The target is the bacterial hemolysin/hemagglutinin-like protein HecA.

Target sequence: MKEMAAKVAKKNGWKEVDKDIKSKNVGRKIYTDGKNYYSLDTQHGRFEMQNKRGKHQGEIDMDLNKITNKPADKSGRHDINVK

Starting antibody Fv, numbered sequentially along each chain: VH: DVQLQESGPSLVKPSQTLSLTCSVTGDSITNTNWSWIRKFPGNRLEYMGYVNLAGVTYYNPSLKSRISITRDTSKNQYYLDLNSVTTEDTATYYCANGNLDYWGQGTLVTVSA VL: DIVLTQSPATLSVTPGNSVSLSCRASQSIDNDLHWYQQKSHESPRLLIKAASTRMSGIPSRFSGSGSGTDFTLSINSVETEDFGMYFCQQYYEAPRTFGGGTKLEIK

Predicted starting complex, target first:
């Protein structure tokens, strides 16, 4: 699952987040395209998308950045900490 | 049956912005990535970038922030803007889907004084 | 960027003969390579995805092989409609890049 996520990141030009953001989100694999964040959901094999402020916007699958019809989770459960 | 059609000017002057439209039929532009590719004289192909299904863009670093790709989901169209063109930007421009298995016919854009 | 080097630049062939087109990558790209055909005044057509998977509607005389850095497109018994340009394209990492092409022409 993590190897497939790394492949998707390479194909889309995403980079792994820097150590500062990584340390604030321990146990999460997180990529960025410079505008959004994409955190790996290993349980479902998907990415949770967060905006530049770390707020969850929805899910995308591993098939070259397709968006599933899953809404943003406003509970904060799928947010990431970027500050 | 996915079809793509490029449209825009065939002649652009140096230092101006090259602007193209891709009209998509047979699929919604919200379903996958949509790309721009160009073919230079001499048959060299260059991948320019994409807009994904959420409206987030990727640009080839070779274009040095001169490129902008946008979309209008209500018209099922997406667009290329290439700023500050030179004669080296003369090429045939193609739009294509994310997997690059559906391509438009291509449009030749000549950059000339 | 990953550089794809195609050889030869031009292949002259009599219809009925078989040819092999080479694409070499500057680093390993696993099997993340596509082959395209482009005839005069047409857009590219995807022939082979993922190094070896022939697209629906592509004649069985086309086949792809290879992985890592060395890839081959084979055309058994070339037909007159096969003449044109052939490009390889990698999608292992962004930016996607294309090879310089091989022109297949009648001998």
């Amino acid at each position: 699952m993590k190897e497939m996520a790394a492949k998707v990141a390479k194909k889309n030009g995403w980079k792994e987040v820097d150590k500062d953001i990584k340390s604030k989100n321990v146990g999460r694999k997180i990529y960025t395209d410079g505008k959004n964040y994409y955190s790996l959901d290993t349980q479902h094999g998907r990415f949770e998308m967060q905006n530049k402020r770390g707020k969850h916007q929805g899910e995308i699958d591993m098939d070259l950045n397709k968006i599933t019809n899953k809404p943003a989770d406003k509970s904060g459960r799928h947010d990431i900490n970027v500050k | 049956d996915v079809q793509l059609q490029e449209s825009g000017p065939s002649l652009v002057k140096p230092s101006q912005t090259l602007s193209l439209t891709c009209s998509v039929t047979g699929d919604s532009i919200t379903n996958t990535n949509w790309s721009w590719i160009r073919k230079f004289p001499g048959n060299r192909l260059e991948y320019m970038g994409y807009v994904n299904l959420a409206g987030v863009t990727y640009y080839n670093p070779s274009l040095k922030s001169r490129i902008s790709i946008t979309r209008d989901t209500s018209k099922n169209q997406y667009y290329l803007d290439l700023n500050s063109v030179t004669t080296e930007d003369t090429a045939t421009y193609y739009c294509a889907n994310g997997n690059l298995d559906y391509w438009g016919q291509g449009t030749l854009v000549t950059v000339s004084a | 960027d990953i550089v794809l080097t195609q050889s030869p630049a031009t292949l002259s062939v009599t219809p009925g003969n078989s040819v092999s087109l080479s694409c070499r990558a500057s680093q390993s790209i696993d099997n993340d390579l596509h082959w395209y055909q482009q005839k005069s005044h047409e857009s590219p057509r995807l022939l082979i995805k993922a190094a070896s998977t022939r697209m629906s509607g592509i004649p069985s005389r086309f086949s792809g092989s290879g992985s890592g850095t060395d890839f081959t497109l084979s055309i058994n018994s070339v037909e007159t409609e096969d003449f044109g340009m052939y490009f390889c394209q990698q999608y292992y990492e962004a930016p996607r890049t294309f090879g310089g092409g091989t022109k297949l022409e009648i001998k």

All structures and binding outcomes here come from computation rather than measurement.

The first variant combines VL Y92D and VL E93Q, and is predicted to diminish binding. In the starting design, VL Y92 hydrogen-bonds to target K10 and VL E93 rests against the same lysine. The variant cannot be placed reliably on the target, so its contacts offer no explanation. Neither mutation is kept.

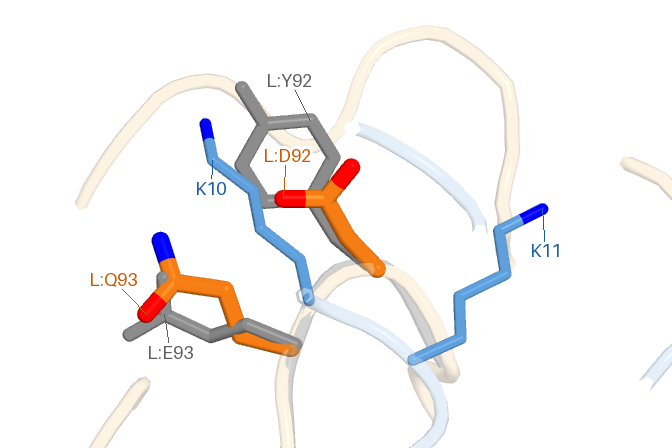
VL Y92D and VL E93Q overlaid on the earlier design's pose near target K10 and K11, with old side chains gray, new ones orange and target residues blue. Only one of the repeated predictions is pictured each time, with dashes for its possible hydrogen bonds; the text counts only contacts that most of the models share.

VH T32I with VL Y92D comes out behind the starting design in the prediction. VH T32 has no stable target contact here, while VL Y92 has its hydrogen bond to target K10. The new binding geometry is uncertain, and the starting design stays.

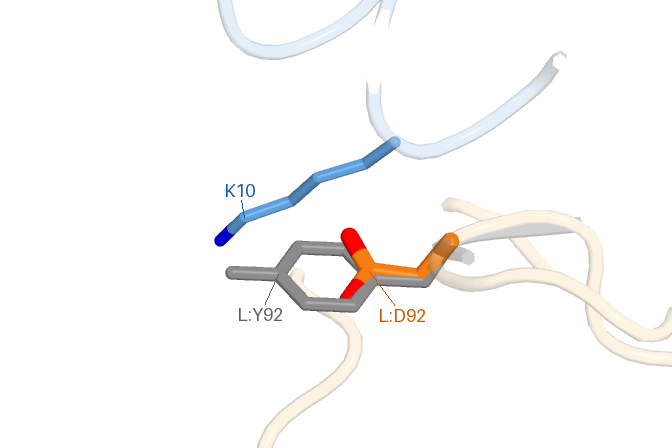
VL Y92D overlaid on the earlier design's pose, beside target K10.

VH A54M with VH V56A is predicted to boost binding. VH A54 only grazes target M49, whereas methionine lies against target N36, Y38, M49 and Q57. VH position 56 trades contact with target D33 for K35. VH L53 also gains packing against target M49, as does VL Y92 against target K10. The long, flexible methionine probably covers a surface that alanine cannot reach, though the two mutations are not tested separately. This becomes the best design so far.

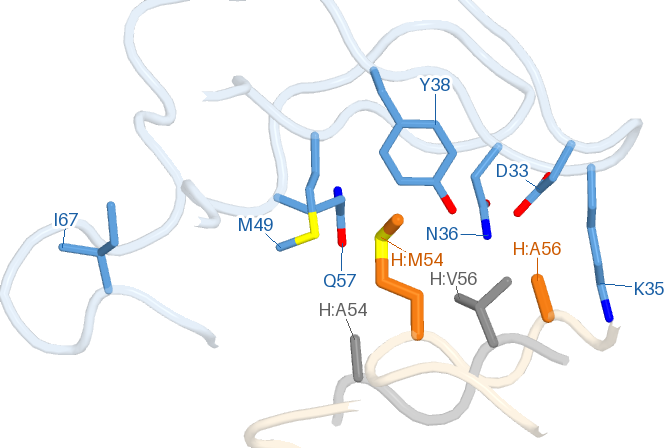
VH A54M and VH V56A with target D33, K35, N36, Y38, M49 and Q57.

On this background, VH T32I with VL Y92D is predicted to be severely damaging. VH T32 now hydrogen-bonds to target N65, and VL Y92 both bonds to and lies against target K10. Losing these contacts may matter, but the variant has no dependable pose to confirm it and is dropped.

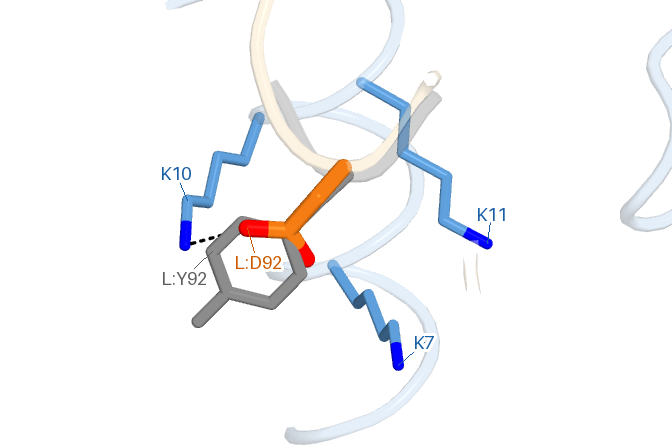
VL Y92D with target K7, K10 and K11.

VH M54V with VL Y92F comes out far behind in the prediction. Valine lacks the reach of methionine toward target N36, Y38, M49 and Q57, and phenylalanine removes the hydroxyl from a residue that hydrogen-bonds to target K10. Either could contribute, but the new contacts are unresolved. Neither mutation is retained.

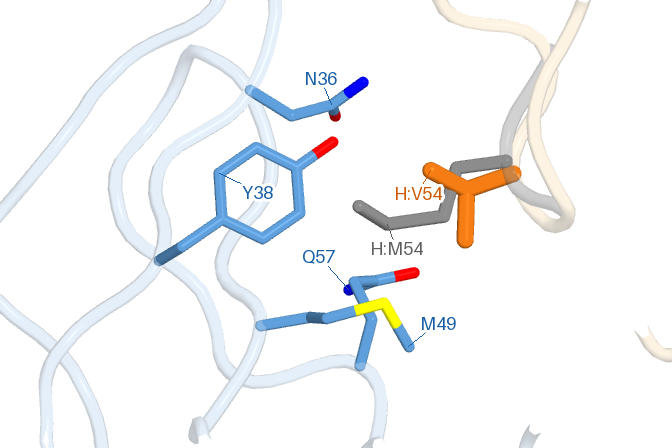
VH M54V with target N36, Y38, M49 and Q57.

Pairing VL Y92H with VL A94E is predicted to diminish binding sharply. VL Y92 engages target K10, while VL A94 makes a main-chain hydrogen bond with that lysine and sits against target N12. Glutamate might crowd this close approach, although no reliable pose shows it. The pair is discarded.

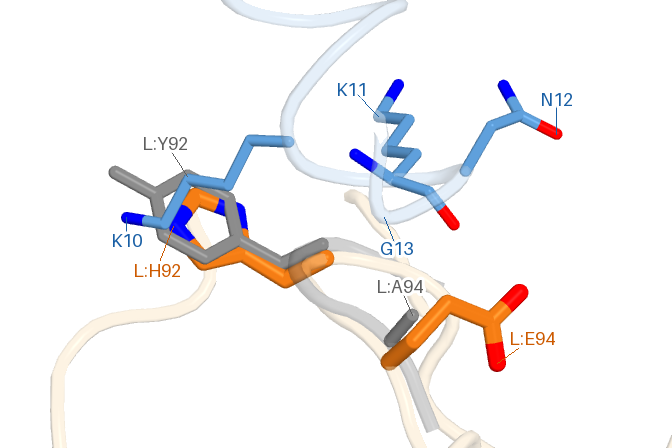
VL Y92H and VL A94E with target K10, K11, N12 and G13.

VH N31E with VL D30Q is predicted to be strongly damaging. VH N31 bonds backbone to backbone with target K66, and VL D30 forms a salt bridge with target K7. Neutral glutamine cannot preserve that charge pair, but the variant's placement is too uncertain to assign a cause. The best design so far stands.

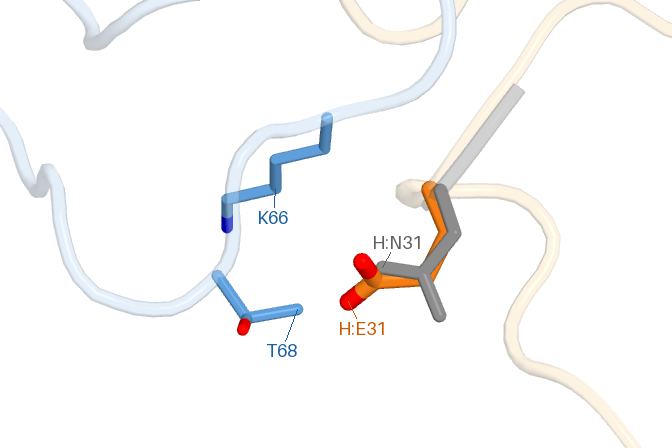
VH N31E with target K66 and T68.

In the prediction, VH T32I with VL E93D comes out behind. Isoleucine removes the hydroxyl from VH T32, a hydrogen-bond partner of target N65, and aspartate shortens the side chain lying against target K10. What the new residues touch is unclear, and both are set aside.

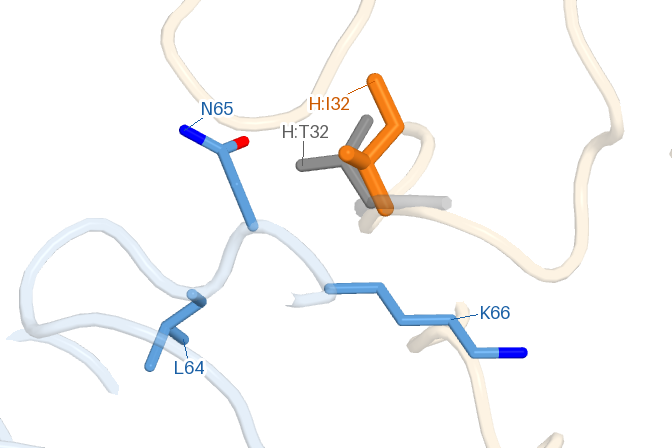
VH T32I with target L64, N65 and K66.

VH T32L with VL A94S is predicted to diminish binding greatly. Leucine's side chain cannot hydrogen-bond to target N65, and serine adds a polar group where VL A94 meets target K10 and N12. Without a trustworthy pose, these remain possible causes only. Neither mutation is carried forward.

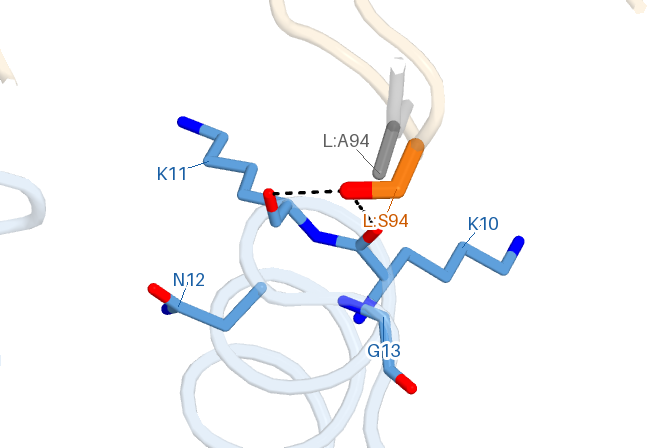
VL A94S with target K10, K11, N12 and G13.

VH Y58S with VL D30Q is predicted to be damaging. VH position 58 only brushes target N12 with either side chain. At VL position 30, the salt bridge to target K7 becomes a hydrogen bond. The lost charge pairing plausibly outweighs a new hydrogen bond from VH Y50 to target N12, though removing the VH Y58 ring may also matter. The variant is dropped.

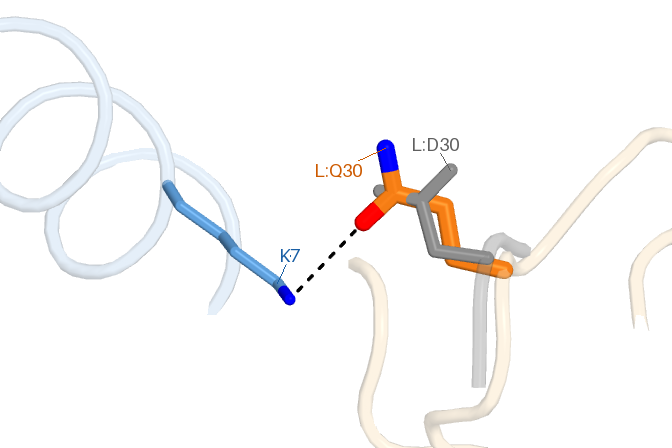
VL D30Q with target K7.

VH N99K with VL E93Q is predicted to be advantageous. VH N99 scarcely reaches target D63 and N65, while lysine lies against target D63 and forms a salt bridge with it. VL Q93 rests on target K10 as the glutamate did. VH Y50 exchanges its bond to the target N12 backbone for another to the same residue, and VH A56 loses contact with target K35. The new charge pair is a likely contributor, though it is not isolated. Both mutations enter the best design so far.

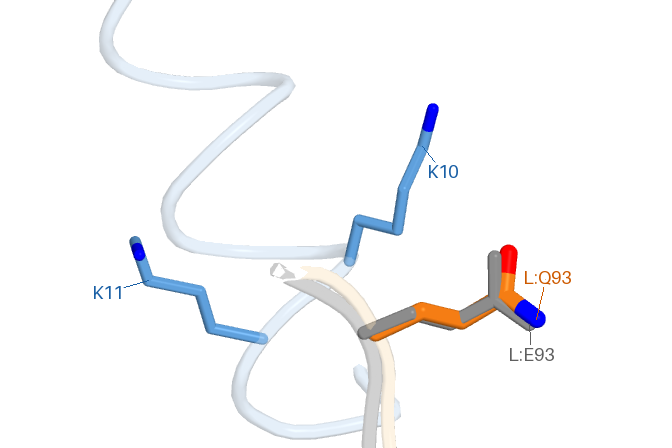
VL E93Q with target K10 and K11.

VH T32I with VH D101S comes out behind in the prediction. Isoleucine touches target N65 but gives up threonine's hydrogen bond to it, and VH position 101 has no lasting target contact before or after. VH N33 loses its packing against target L64, and VH Y50 switches back to the target N12 backbone. A nonpolar side chain facing an amide may be a poor trade in this arrangement. Neither mutation is kept.

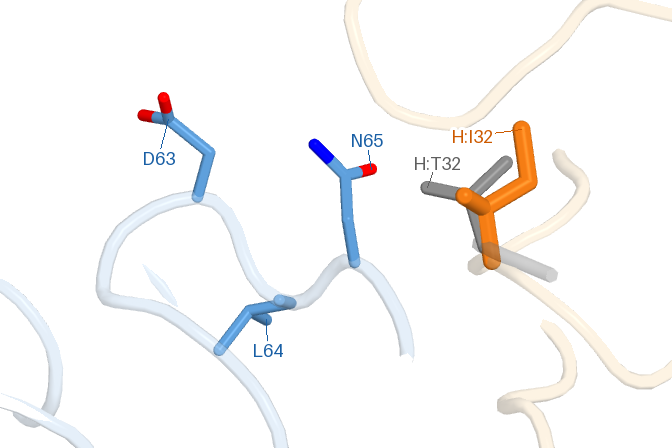
VH T32I with target D63, L64 and N65.

Together, VH N31D and VH T32I are predicted to boost binding. VH position 31 gives up its backbone bond with target K66 and only skims target D63, L64 and N65. In place of threonine's bond to target N65, VH I32 nestles against target I60, L64 and K66 and makes a main-chain hydrogen bond with L64. VH T30 takes over the bonds to target N65 and K66. Contacts are lost between VH N33 and target L64, VH Y50 and target N12, and VH L53 and target I60. The loop appears to shift so that isoleucine finds nonpolar partners, which may depend on the neighboring aspartate. This is now the best design so far.

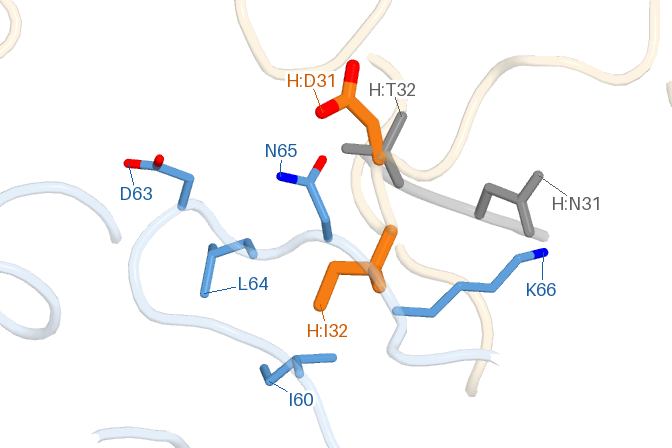
VH N31D and VH T32I with target I60, D63, L64, N65 and K66.

VL D32E with VL Y92D is predicted to diminish binding. VL E32 keeps the salt bridge to target K11 and adds packing against it. VL D92 replaces tyrosine's hydrogen bond and packing at target K10 with a salt bridge, and VL Y91 loses a hydrogen bond to target N12. These mixed changes do not clearly explain the result, and the pair is not retained.

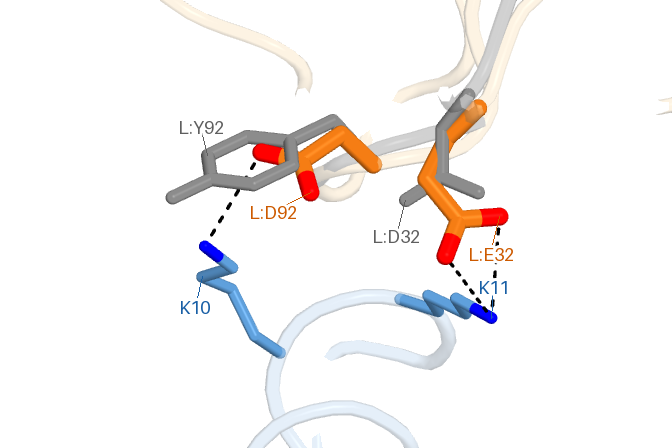
VL D32E and VL Y92D with target K10 and K11.

VL Y92D with VL P95L comes out ahead in the prediction. VL D92 again trades tyrosine's contacts for a salt bridge with target K10, while neither residue at VL position 95 steadily touches the target. VL A94 moves its main-chain bond from target K10 to K11 and settles against target N12, and VL R96 gains a bond to the target K11 backbone. VL Y91 loses its bond to target N12, and VL Q93 its contact with target K10. Removing proline may let the loop adjust around the aspartate, although VL P95L is not tested alone. Both join the best design so far.

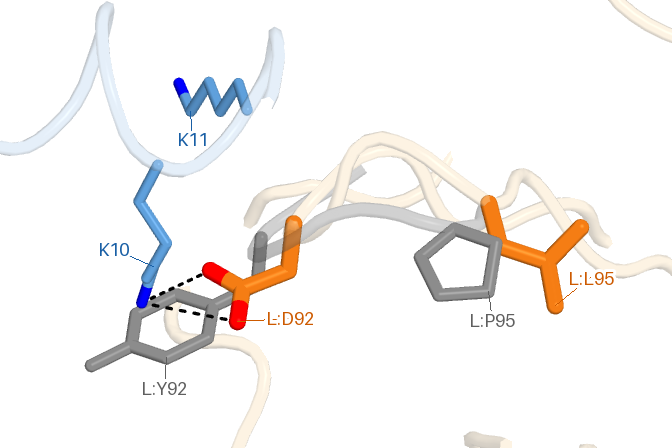
VL Y92D and VL P95L with target K10 and K11.

VH T30Q with VL R96W is predicted to be damaging. VH Q30 keeps the packing at target N65 and the backbone bond with target K66, but loses threonine's hydrogen bond to N65. VL W96 still bonds to the target K11 backbone. VL Q93 and VL A94 regain contacts with target K10, while VL A94 leaves target N12. The shorter threonine may suit its site better, though losing arginine could also count. Both mutations are discarded.

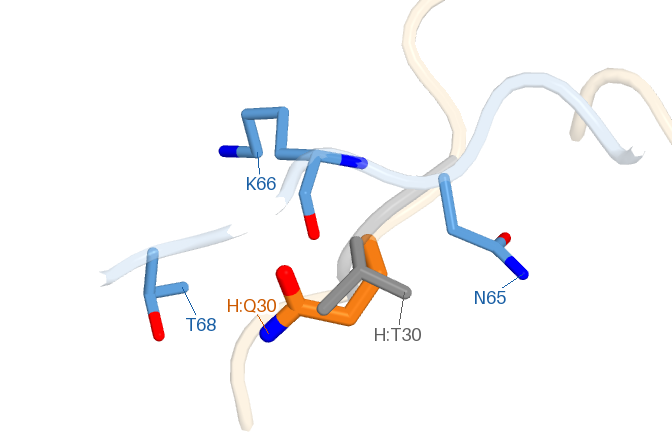
VH T30Q with target N65, K66 and T68.

VH Y50F with VL D32E is predicted to be advantageous. Phenylalanine rests against target N12 instead of bonding to its backbone, and VH N33 gains a hydrogen bond to that asparagine. VL E32 keeps the salt bridge with target K11 and adds packing. VL D30 regains its salt bridge to target K7 and VL Q93 its contact with target K10, while VL A94 loses its backbone bond with target K11. Since VL D32E also appears in a variant that falls behind, any benefit from it probably depends on its surroundings. Both mutations are kept.

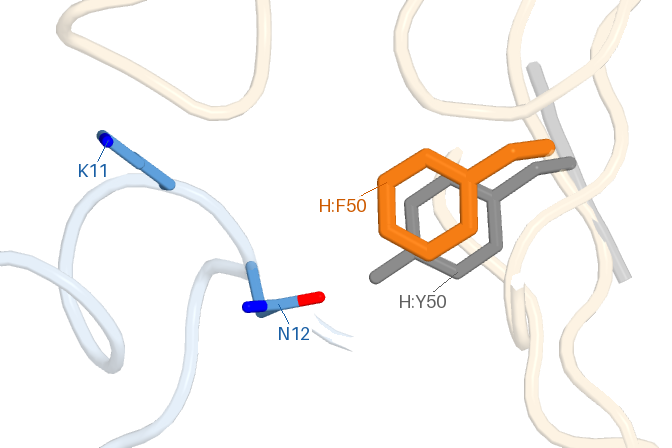
VH Y50F with target K11 and N12.

This variant is the best overall and comes out far ahead of the start in the prediction, with a confidently modelled interface. It carries N31D, T32I, Y50F, A54M, V56A and N99K in VH, and D32E, Y92D, E93Q and P95L in VL.

Final design: VH: DVQLQESGPSLVKPSQTLSLTCSVTGDSITDINWSWIRKFPGNRLEYMGFVNLMGATYYNPSLKSRISITRDTSKNQYYLDLNSVTTEDTATYYCANGKLDYWGQGTLVTVSA VL: DIVLTQSPATLSVTPGNSVSLSCRASQSIDNELHWYQQKSHESPRLLIKAASTRMSGIPSRFSGSGSGTDFTLSINSVETEDFGMYFCQQYDQALRTFGGGTKLEIK

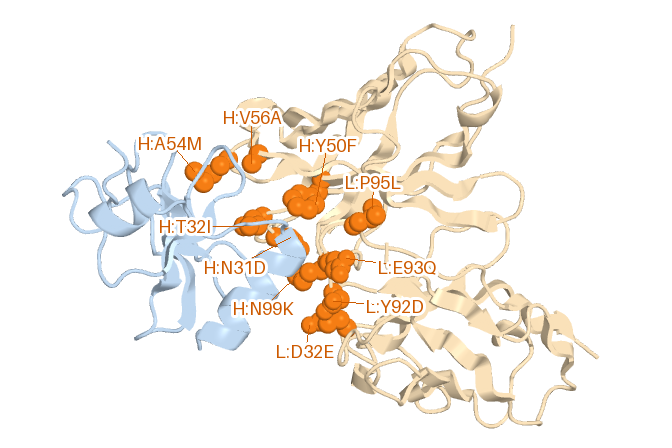
The final complex, with the target pale blue, the binder pale orange and side chains that differ from the start as orange spheres.

The predictions favor acidic side chains at VL positions 30, 32 and 92, paired with the target's helical K7, K11 and K10 respectively. Nearby, a small VL A94 and VL R96 bond to the target backbone, while aromatic VH F50 and polar VH N33 meet target N12. They also favor nonpolar bulk, with VH I32 against target I60 and L64, and VH L53 and M54 around target M49. Polar partners surround these: VH T30 and K99 bond to target N65, VH K99 ends up on the backbone of target D63, and VH N52 bonds to target Y38.

The predictions argue against neutralizing VL D30, shortening VH M54, lengthening VH T30 or making VL A94 larger and polar, though each is tested only alongside another mutation. Context matters too: VH T32I is favored only once VH N31D accompanies it, and VL Y92D only with VL P95L, so each is best carried over with its loop neighbor.